# An antibody Fv against the CRISPR-associated protein Csx3

Target, bacterial Csx3: MAKPVFTITDHPHENGLVLRLVEFEIPTGVTTPEQFAEAVREIEPALVGSSPILINGRGPVWGYGMIFHAAHPSPAIATYDPRLGYVIVQTHDERFQVGKTISL

Starting Fv: VH: EVQLVESGGGLVQPGGSLRLSCAASGFYFRNRWIHWVRQAPGQGLEWVAYIHPQDGDTSYADSVKGRFTISADTSKNTAYLQMNSLRAEDTAVYYCARERQGGNDVFKKPSGDYWGQGTLVTVSS VL: DIQMTQSPSSLSASVGDRVTITCRASQSISNYLAWYQQKPGKAPKLLIYSASNLQSGVPSRFSGSRSGTDFTLTISSLQPEDFATYYCQQNNPYSYPWTFGQGTKVEIK

Here is the predicted structure of the unmutated complex.
């Protein structure tokens, strides 16, 4: 059992917008809900700033739920689809609409 | 600026091997599908293979299966096409192309939005 | 396997002409069709995606349409820079690989 490993990078985008890319992997492919929750708590300060949060990683549906909850104060949250790009799933900002996409 | 630069083409005898490279810049390589497409002299375009660099997912045209291998090195932002058991009909300009992802559309349709300038492979005795 | 039949294989036209190129899919591909322009010695350039959507930076004289499995690229008023070969491509994400039409060469009259 291994705790998820997060890598966070910032990507300049159009009109001065900075997108925060949150990538994760589970080194053994197997983790526990407690280990996932611990890892998310560790990165939470990076999830609550002024940048939209783009999430990419192979993980359980409930792990994504934990990241969404922690990132809730952000302007918008998107998740990665290989064909669609980053699909916006939550927004508090008029610049973003749920169901629209962003490409890196 | 998005750029794709192919290299590694050249003259090779039938049965020989070559490795092509596609060096990418100006976008997040790990997240974008990369395709190889070839064009024989005076002919149209023929799709060869694709890879998703993040997941390693690949597919090949029937004409090249078992002979060609596509790969990617995300640390170098580079895709590769290893071509073995080359035949005269493999003679072509080989392009790499990035698969399109949409901006504001609810639904995306893949196509090649940026292409390199190509590298020539000649298979001749 | 999806086959794309493109016609005509070549045409001659004058600057200012309306040019129409067609592409027929061997089976339904919804709107998963793209149009490319290619000039000699250059890479293909994307013009139209999703049958009718204009790629950024492409002049509005280019348009695409669909009727069933028949797709059309139209150049409303041909310009000198439009003499090139045009390819259609099916790009259905559920039926990889990409399949190209044979090309249509547009030449100066």
């Amino acid at each position: 059992m291994a705790k998820p490993v997060f890598t966070i990078t910032d990507h300049p985008h159009e009109n001065g917008l900075v997108l925060r890319l949150v990538e994760f992997e589970i080194p053994t492919g197997v983790t526990t809900p407690e280990q996932f929750a611990e890892a998310v708590r560790e990165i939470e300060p990076a999830l609550v700033g002024s940048s939209p949060i783009l999430i990419n990683g192979r993980g359980p549906v409930w792990g994504y739920g934990m990241i969404f909850h922690a990132a809730h104060p952000s302007p918008a949250i998107a998740t990665y689809d290989p064909r669609l790009g980053y699909v916006i799933v939550q927004t508090h900002d008029e610049r973003f609409q749920v169901g629209k996409t962003i490409s890196l | 600026e998005v750029q794709l630069v192919e290299s590694g083409g050249g003259l090779v005898q039938p049965g020989g091997s070559l490795r092509l490279s596609c060096a990418a810049s100006g976008f997040y390589f790990r997240n974008r599908w990369i395709h190889w497409v070839r064009q024989a002299p005076g002919q149209g375009l023929e799709w060869v293979a694709y890879i998703h660099p993040q997941d390693g997912d690949t597919s090949y045209a029937d004409s090249v299966k078992g002979r060609f291998t596509i790969s990617a090195d995300t640390s170098k932002n580079t895709a590769y096409l290893q071509m073995n058991s080359l035949r005269a009909e493999d003679t072509a300009v080989y392009y790499c192309a990035r698969e399109r992802q949409g901006g504001n559309d609810v639904f995306k349709k893949p196509s090649g939005d940026y292409w390199g300038q190509g590298t020539l492979v000649t298979v001749s005795s | 396997d999806i086959q794309m039949t493109q016609s005509p294989s070549s045409l001659s036209a004058s600057v200012g002409d309306r040019v129409t190129i067609t592409c027929r899919a061997s089976q339904s591909i919804s709107n998963y069709l793209a149009w490319y322009q290619q000039k000699p010695g250059k890479a293909p350039k994307l013009l139209i995606y999703s049958a009718s959507n204009l790629q950024s930076g492409v002049p509005s004289r280019f348009s695409g349409s669909r009727s069933g499995t028949d797709f059309t690229l139209t150049i409303s008023s041909l310009q000198p820079e439009d003499f090139a070969t045009y390819y259609c491509q099916q790009n259905n994400p559920y039926s990889y690989p990409w399949t190209f039409g044979q090309g249509t060469k547009v030449e100066i009259k």

The site centered on target residues Y80 to Y86, where P82 and R83 formed a loop between strands. Heavy N31, W33, H52 and Q101 gathered around this stretch, while heavy Y28 lay against target H11, L21, E23 and L104. Numbering is sequential along each chain.

Nothing was measured in a laboratory: all structures were predicted, and each effect was judged from the modelled interface. Each variant was compared with the template, the best design up to that point.

## The side chains around target P82

Heavy Q101F, in CDR-H3, was disfavored by the calculation. The glutamine had hydrogen-bonded to target S103 and the backbone of target P82. Phenylalanine covered the same patch but could not make those bonds, which probably explained the cost. Heavy W33 and H52 also lost their packing against target P82, although heavy R30 and V106 gained contacts.

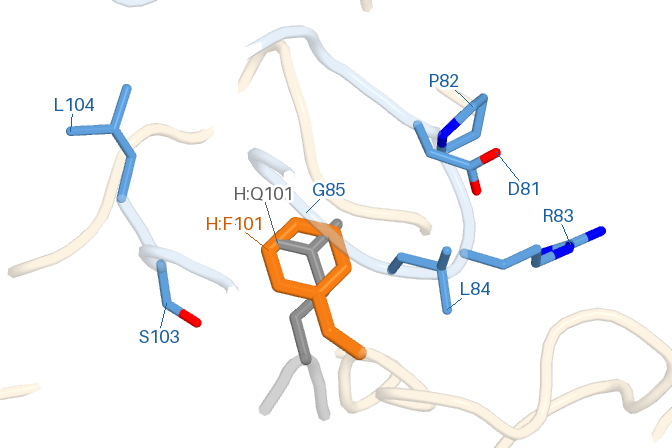
Heavy Q101F beside target P82, L84, G85 and S103, with the old side chain gray, the new one orange and target residues blue. Each close-up shows one of several predicted models, with close polar atoms joined by dashes; the discussion ignores those that don't recur across predictions.

With heavy R30S/W33F/N104E, the modelled interface improved, and this variant became the template. In CDR-H1, F33 gave up tryptophan's hydrogen bond to the target P82 backbone but rested against both P82 and R83. Heavy S30 lost arginine's salt bridge to target E23, and heavy E104 in CDR-H3 found no lasting partner. The smaller ring may have fitted the loop better, but no single replacement could be credited.

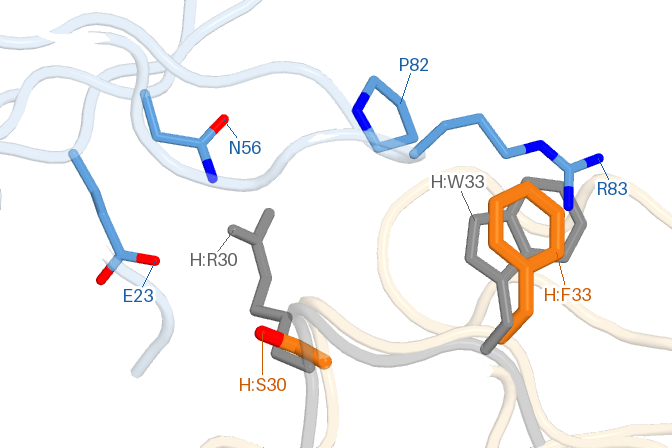
Heavy W33F and R30S with target E23, N56, P82 and R83.

Heavy F33P was predicted to diminish binding sharply. Proline only grazed target P82, where the phenyl ring had covered P82 and R83. Lost packing was a likely cause, and proline may also have strained the backbone of CDR-H1.

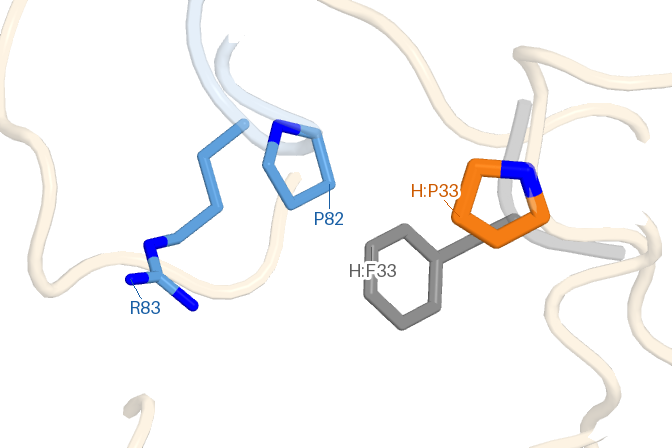
Heavy F33P with target P82 and R83.

Heavy R32E/F33Q/G103V sent computed binding far down. The Fv could not be placed reliably, so its new contacts were unknown. In the template, heavy R32 and G103 had only brushed the target, whereas F33 had packed against it. Ring loss, charge reversal and added bulk at a glycine were all possible causes.

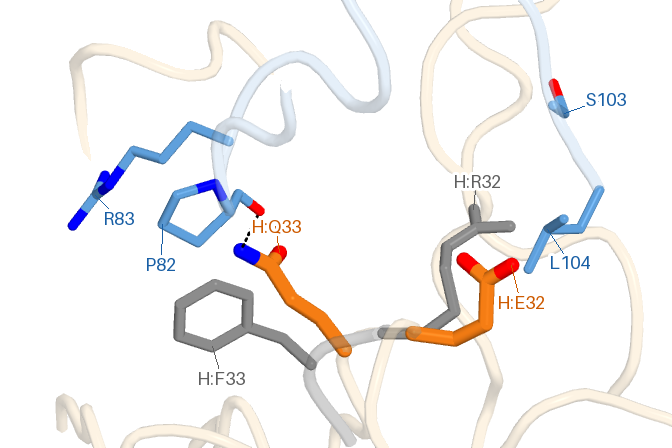
Heavy F33Q and R32E with target P82, R83, S103 and L104.

Heavy F33Q/H52Y/Q54E, spanning CDR-H1 and CDR-H2, was predicted to be damaging. Heavy Q33 made no persistent contact, and heavy Y52 lost the histidine's hydrogen bond to target Y80 and most of its packing. Heavy E54 still bonded to target N56 but brought a negative charge near target E23. The salt bridge from heavy E99 to target R83 also disappeared, and new CDR-H3 contacts evidently did not compensate.

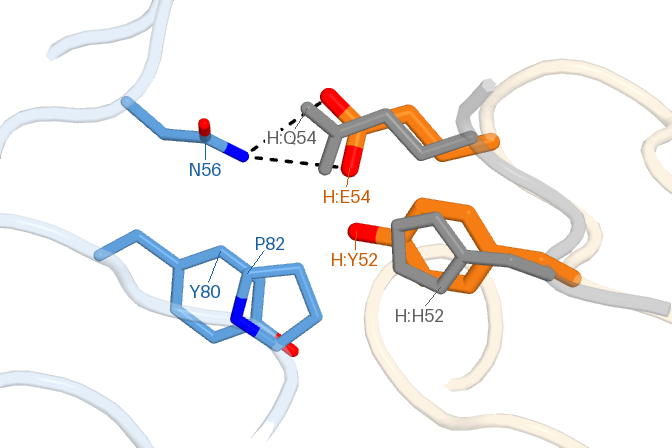
Heavy H52Y and Q54E with target N56, Y80 and P82.

## CDR-H3 along target P82 to G85

Heavy Q101F, now made on the template carrying F33, was again disfavored. The ring lay against target P82, L84, G85 and S103 without the amide's hydrogen bonds. Heavy G103 and E104 gained contacts, but the same outcome in both backgrounds suggested that this spot needed polar bonds as well as packing.

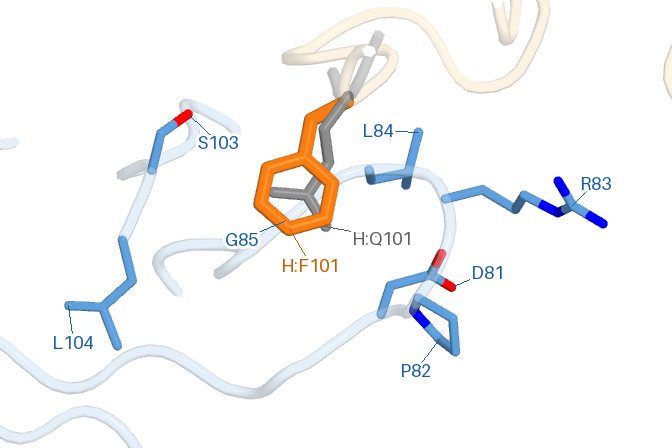
Heavy Q101F with target P82, L84, G85 and S103.

With heavy Q101D, the modelled interface deteriorated greatly. Aspartate kept the hydrogen bond to target S103 but lost the bond to the P82 backbone and the packing along R83 to G85. It is shorter than glutamine and, when charged, cannot donate a hydrogen bond to a carbonyl, so polarity alone seemed insufficient. Neighboring heavy G102 also lost its backbone bond to target R83.

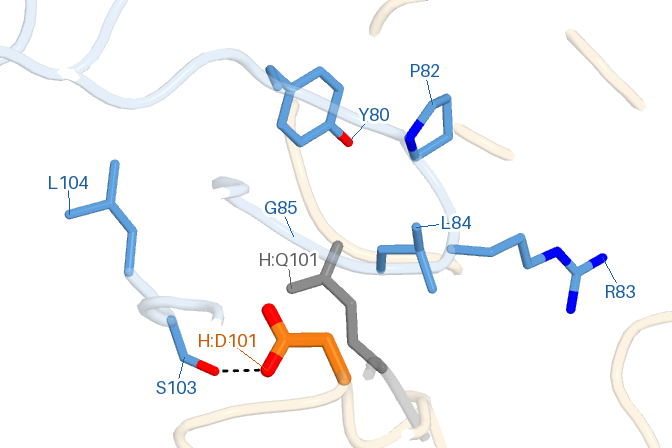
Heavy Q101D with target P82, R83, L84, G85 and S103.

Heavy P110R was predicted to be tolerated, with no real change, and was not kept. The proline had only skimmed target R83. Arginine placed a like charge near that residue without apparent cost, perhaps because its long side chain could turn toward solvent.

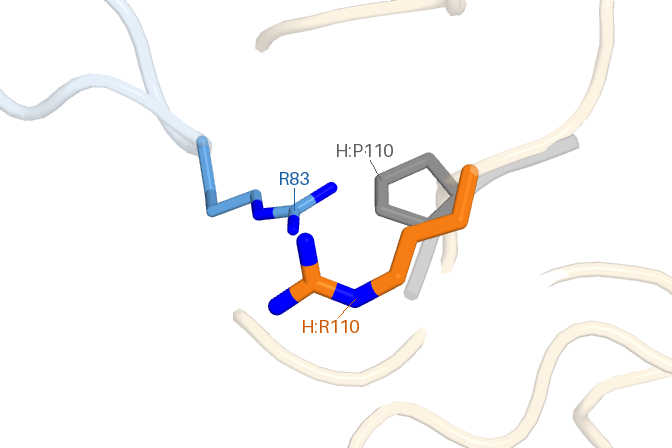
Heavy P110R with target R83.

## The surface around target N56, Y80 and Y86

Heavy Q54D/E99L/K108R was strongly disfavored by the calculation. No dependable arrangement of the complex emerged. In the template, heavy Q54 had hydrogen-bonded to target N56, while heavy E99 had paired with target R83 and heavy K108 had lightly touched it. The effects of the replacements could not be separated.

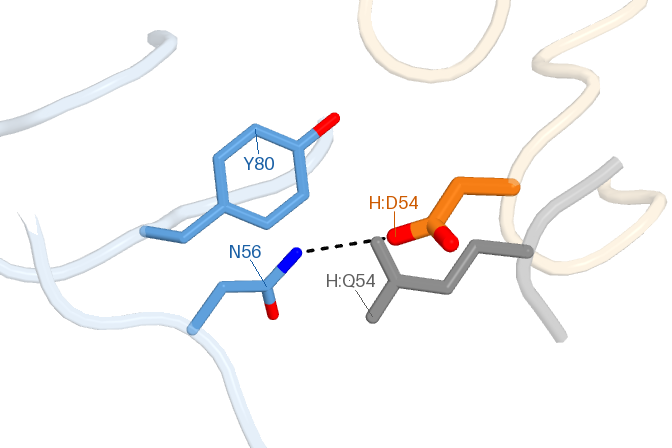
Heavy Q54D with target N56 and Y80.

For heavy N31T/K108S together with light N31T, computed binding went down. Heavy T31 retained the backbone hydrogen bond and packing with target Y80 but lost the bond to target Y86, and heavy H52 came away from target P82. Heavy position 108 remained marginal, and light position 31 had no stable contact before or after.

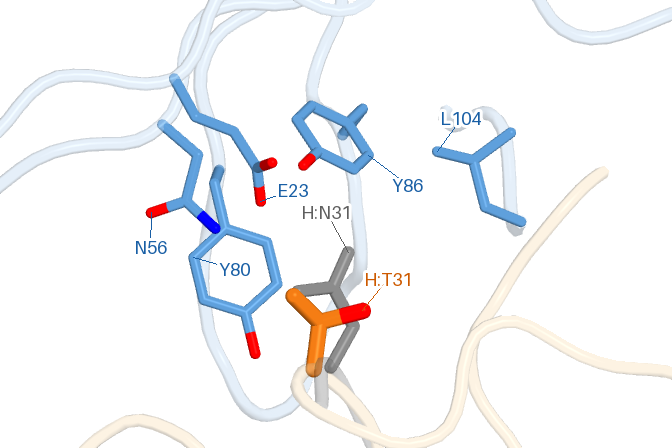
Heavy N31T with target E23, N56, Y80 and Y86.

Heavy N31T alone was predicted to be severely damaging. Again the contacts with target Y80 survived and the hydrogen bond to target Y86 did not. Asparagine's amide extends farther than threonine's hydroxyl, and that reach probably mattered. The contacts did not explain why the preceding combination suffered less.

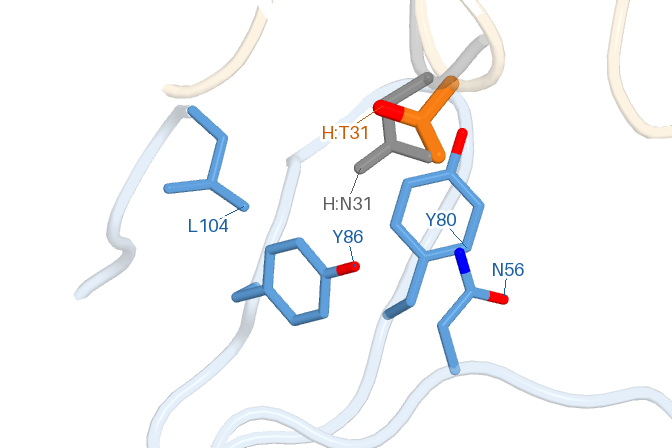
Heavy N31T with target N56, Y80, Y86 and L104.

Heavy N31R/Y50R/D55R was predicted to diminish binding greatly. The complex was too uncertain for new contacts to be read. The replacements removed the amide that bonded to target Y86 and the acid that paired with target R58. They also put arginines at positions facing target R58 and R83, making repulsion and crowding plausible.

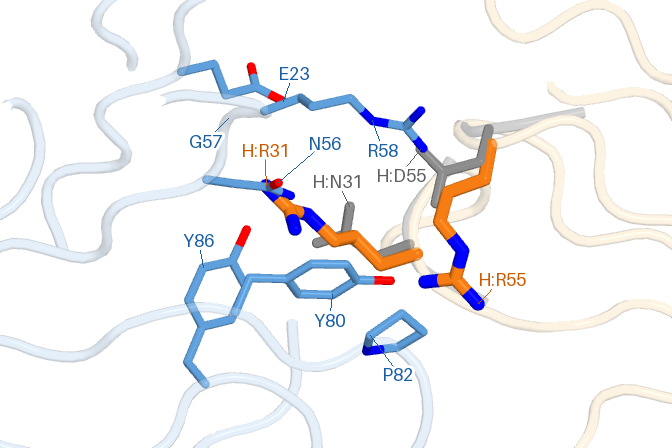
Heavy N31R and D55R, laid onto the template's pose, with target N56, R58, Y80 and Y86.

## The surroundings of target R83 and L84

With heavy F33D, the modelled interface deteriorated. Although an acid might have paired with target R83, this one held no contact where the ring had packed. Heavy H52 lost its packing against target P82, and heavy E99 its salt bridge to target R83. As with proline and glutamine, the result suggested a preference for an aromatic face here.

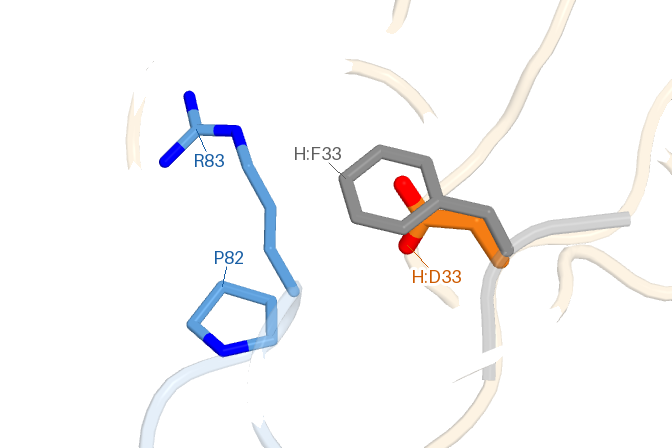
Heavy F33D with target P82 and R83.

Heavy R100Q left computed binding about level and was not carried forward. Both side chains made only glancing contact with target R83, so the positive charge at this CDR-H3 position seemed to matter little.

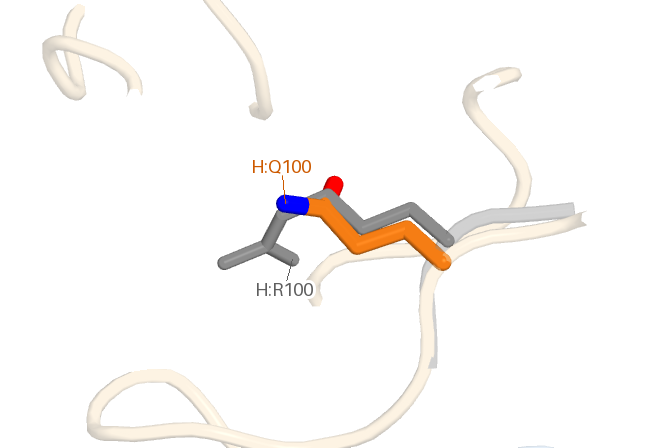
Heavy R100Q, with no target residue near enough to be drawn.

Heavy D105M was disfavored by the calculation. Aspartate and methionine alike scarcely reached target L84 from CDR-H3, and the contacts offered no explanation.

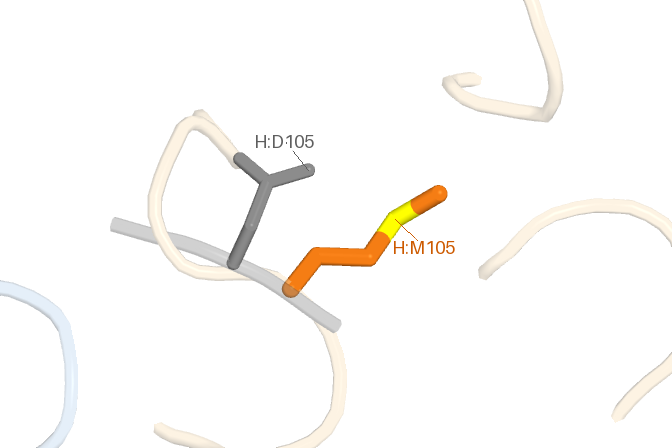
Heavy D105M, with no target residue near enough to be drawn.

Heavy Y50D/E99Y/K109Y lowered computed binding. Heavy Y109 gained packing against target R83, but heavy Y99 lost glutamate's salt bridge to that arginine, and heavy D50 lost tyrosine's faint contact with it. Which replacement was responsible remained open.

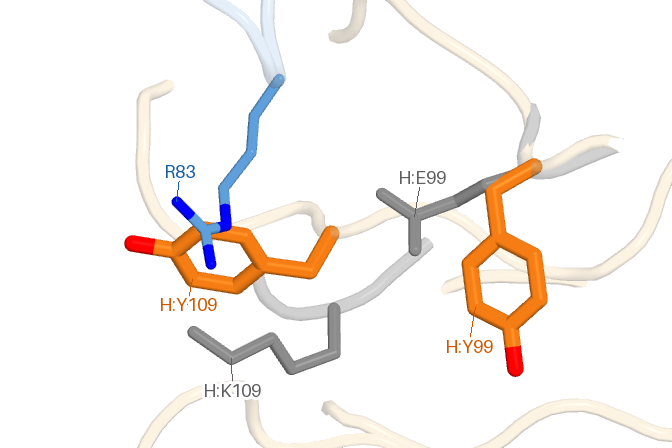
Heavy K109Y and E99Y with target R83.

Heavy E99W was predicted to boost binding and joined the template. The salt bridge from this position to target R83 vanished, and tryptophan itself made no lasting target contact. Instead, heavy D57 paired with target R83, heavy G103 formed a backbone bond with target L84, and heavy E104 settled against target K100. The benefit was probably indirect, perhaps through the large ring reshaping CDR-H3. The same G103 and E104 contacts had appeared in disfavored variants, so they alone did not guarantee a gain.

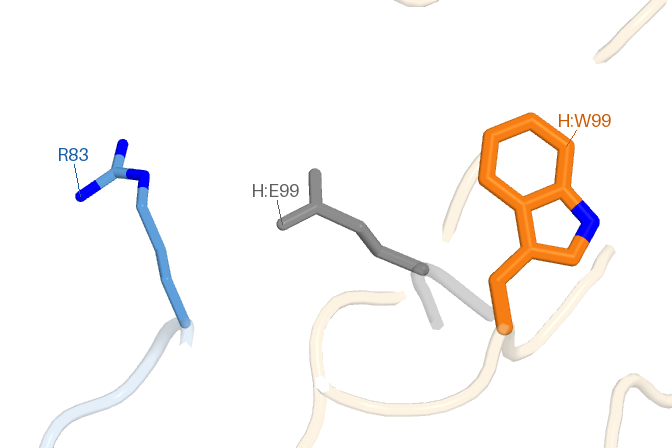
Heavy E99W with target R83.

## The whole interface

The best design carried heavy R30S/W33F/E99W/N104E, and the calculation favored it over the starting Fv by a large margin.

Final Fv: VH: EVQLVESGGGLVQPGGSLRLSCAASGFYFSNRFIHWVRQAPGQGLEWVAYIHPQDGDTSYADSVKGRFTISADTSKNTAYLQMNSLRAEDTAVYYCARWRQGGEDVFKKPSGDYWGQGTLVTVSS VL: DIQMTQSPSSLSASVGDRVTITCRASQSISNYLAWYQQKPGKAPKLLIYSASNLQSGVPSRFSGSRSGTDFTLTISSLQPEDFATYYCQQNNPYSYPWTFGQGTKVEIK

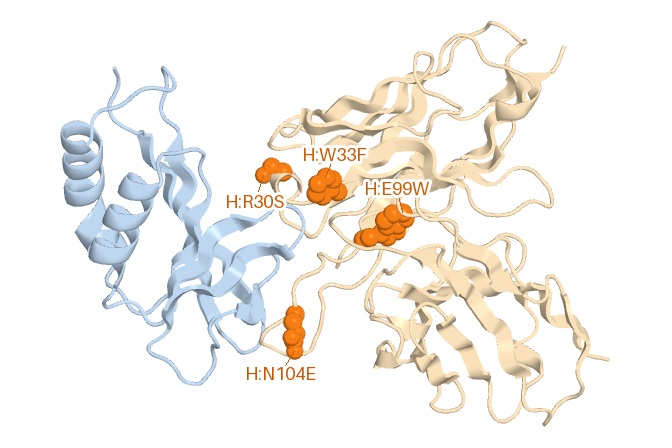
The final complex, with the target pale blue, the binder pale orange and side chains that differ from the start as orange spheres.

The predictions favored a binder that met the target's Y80 to Y86 stretch with well-placed amides and rings. Single replacements gave the clearest support to heavy N31, bonding to target Y86; heavy Q101, reaching target S103 and the P82 backbone; and an aromatic ring at heavy 33, with phenylalanine covering target P82 and R83. Tryptophan was preferred to glutamate at heavy 99, leaving target R83 to heavy D57 and Y50 and light P93, Y94 and Y96.

Other modelled contacts were never tested singly. Heavy H52 and Q54 hydrogen-bonded to target Y80 and N56, respectively, and heavy E104 paired with target K100. Heavy Y28 covered the patch around target L21, while hydrophobic heavy V106 and F107 covered the one around target F96.

The predictions argued against shortening or removing the amides at heavy 31 and 101, exchanging the ring at heavy 33 for proline or an acid, and placing methionine at heavy 105. Heavy 100 and 110, at the fringe of the interface, each tolerated the change of charge that was tried.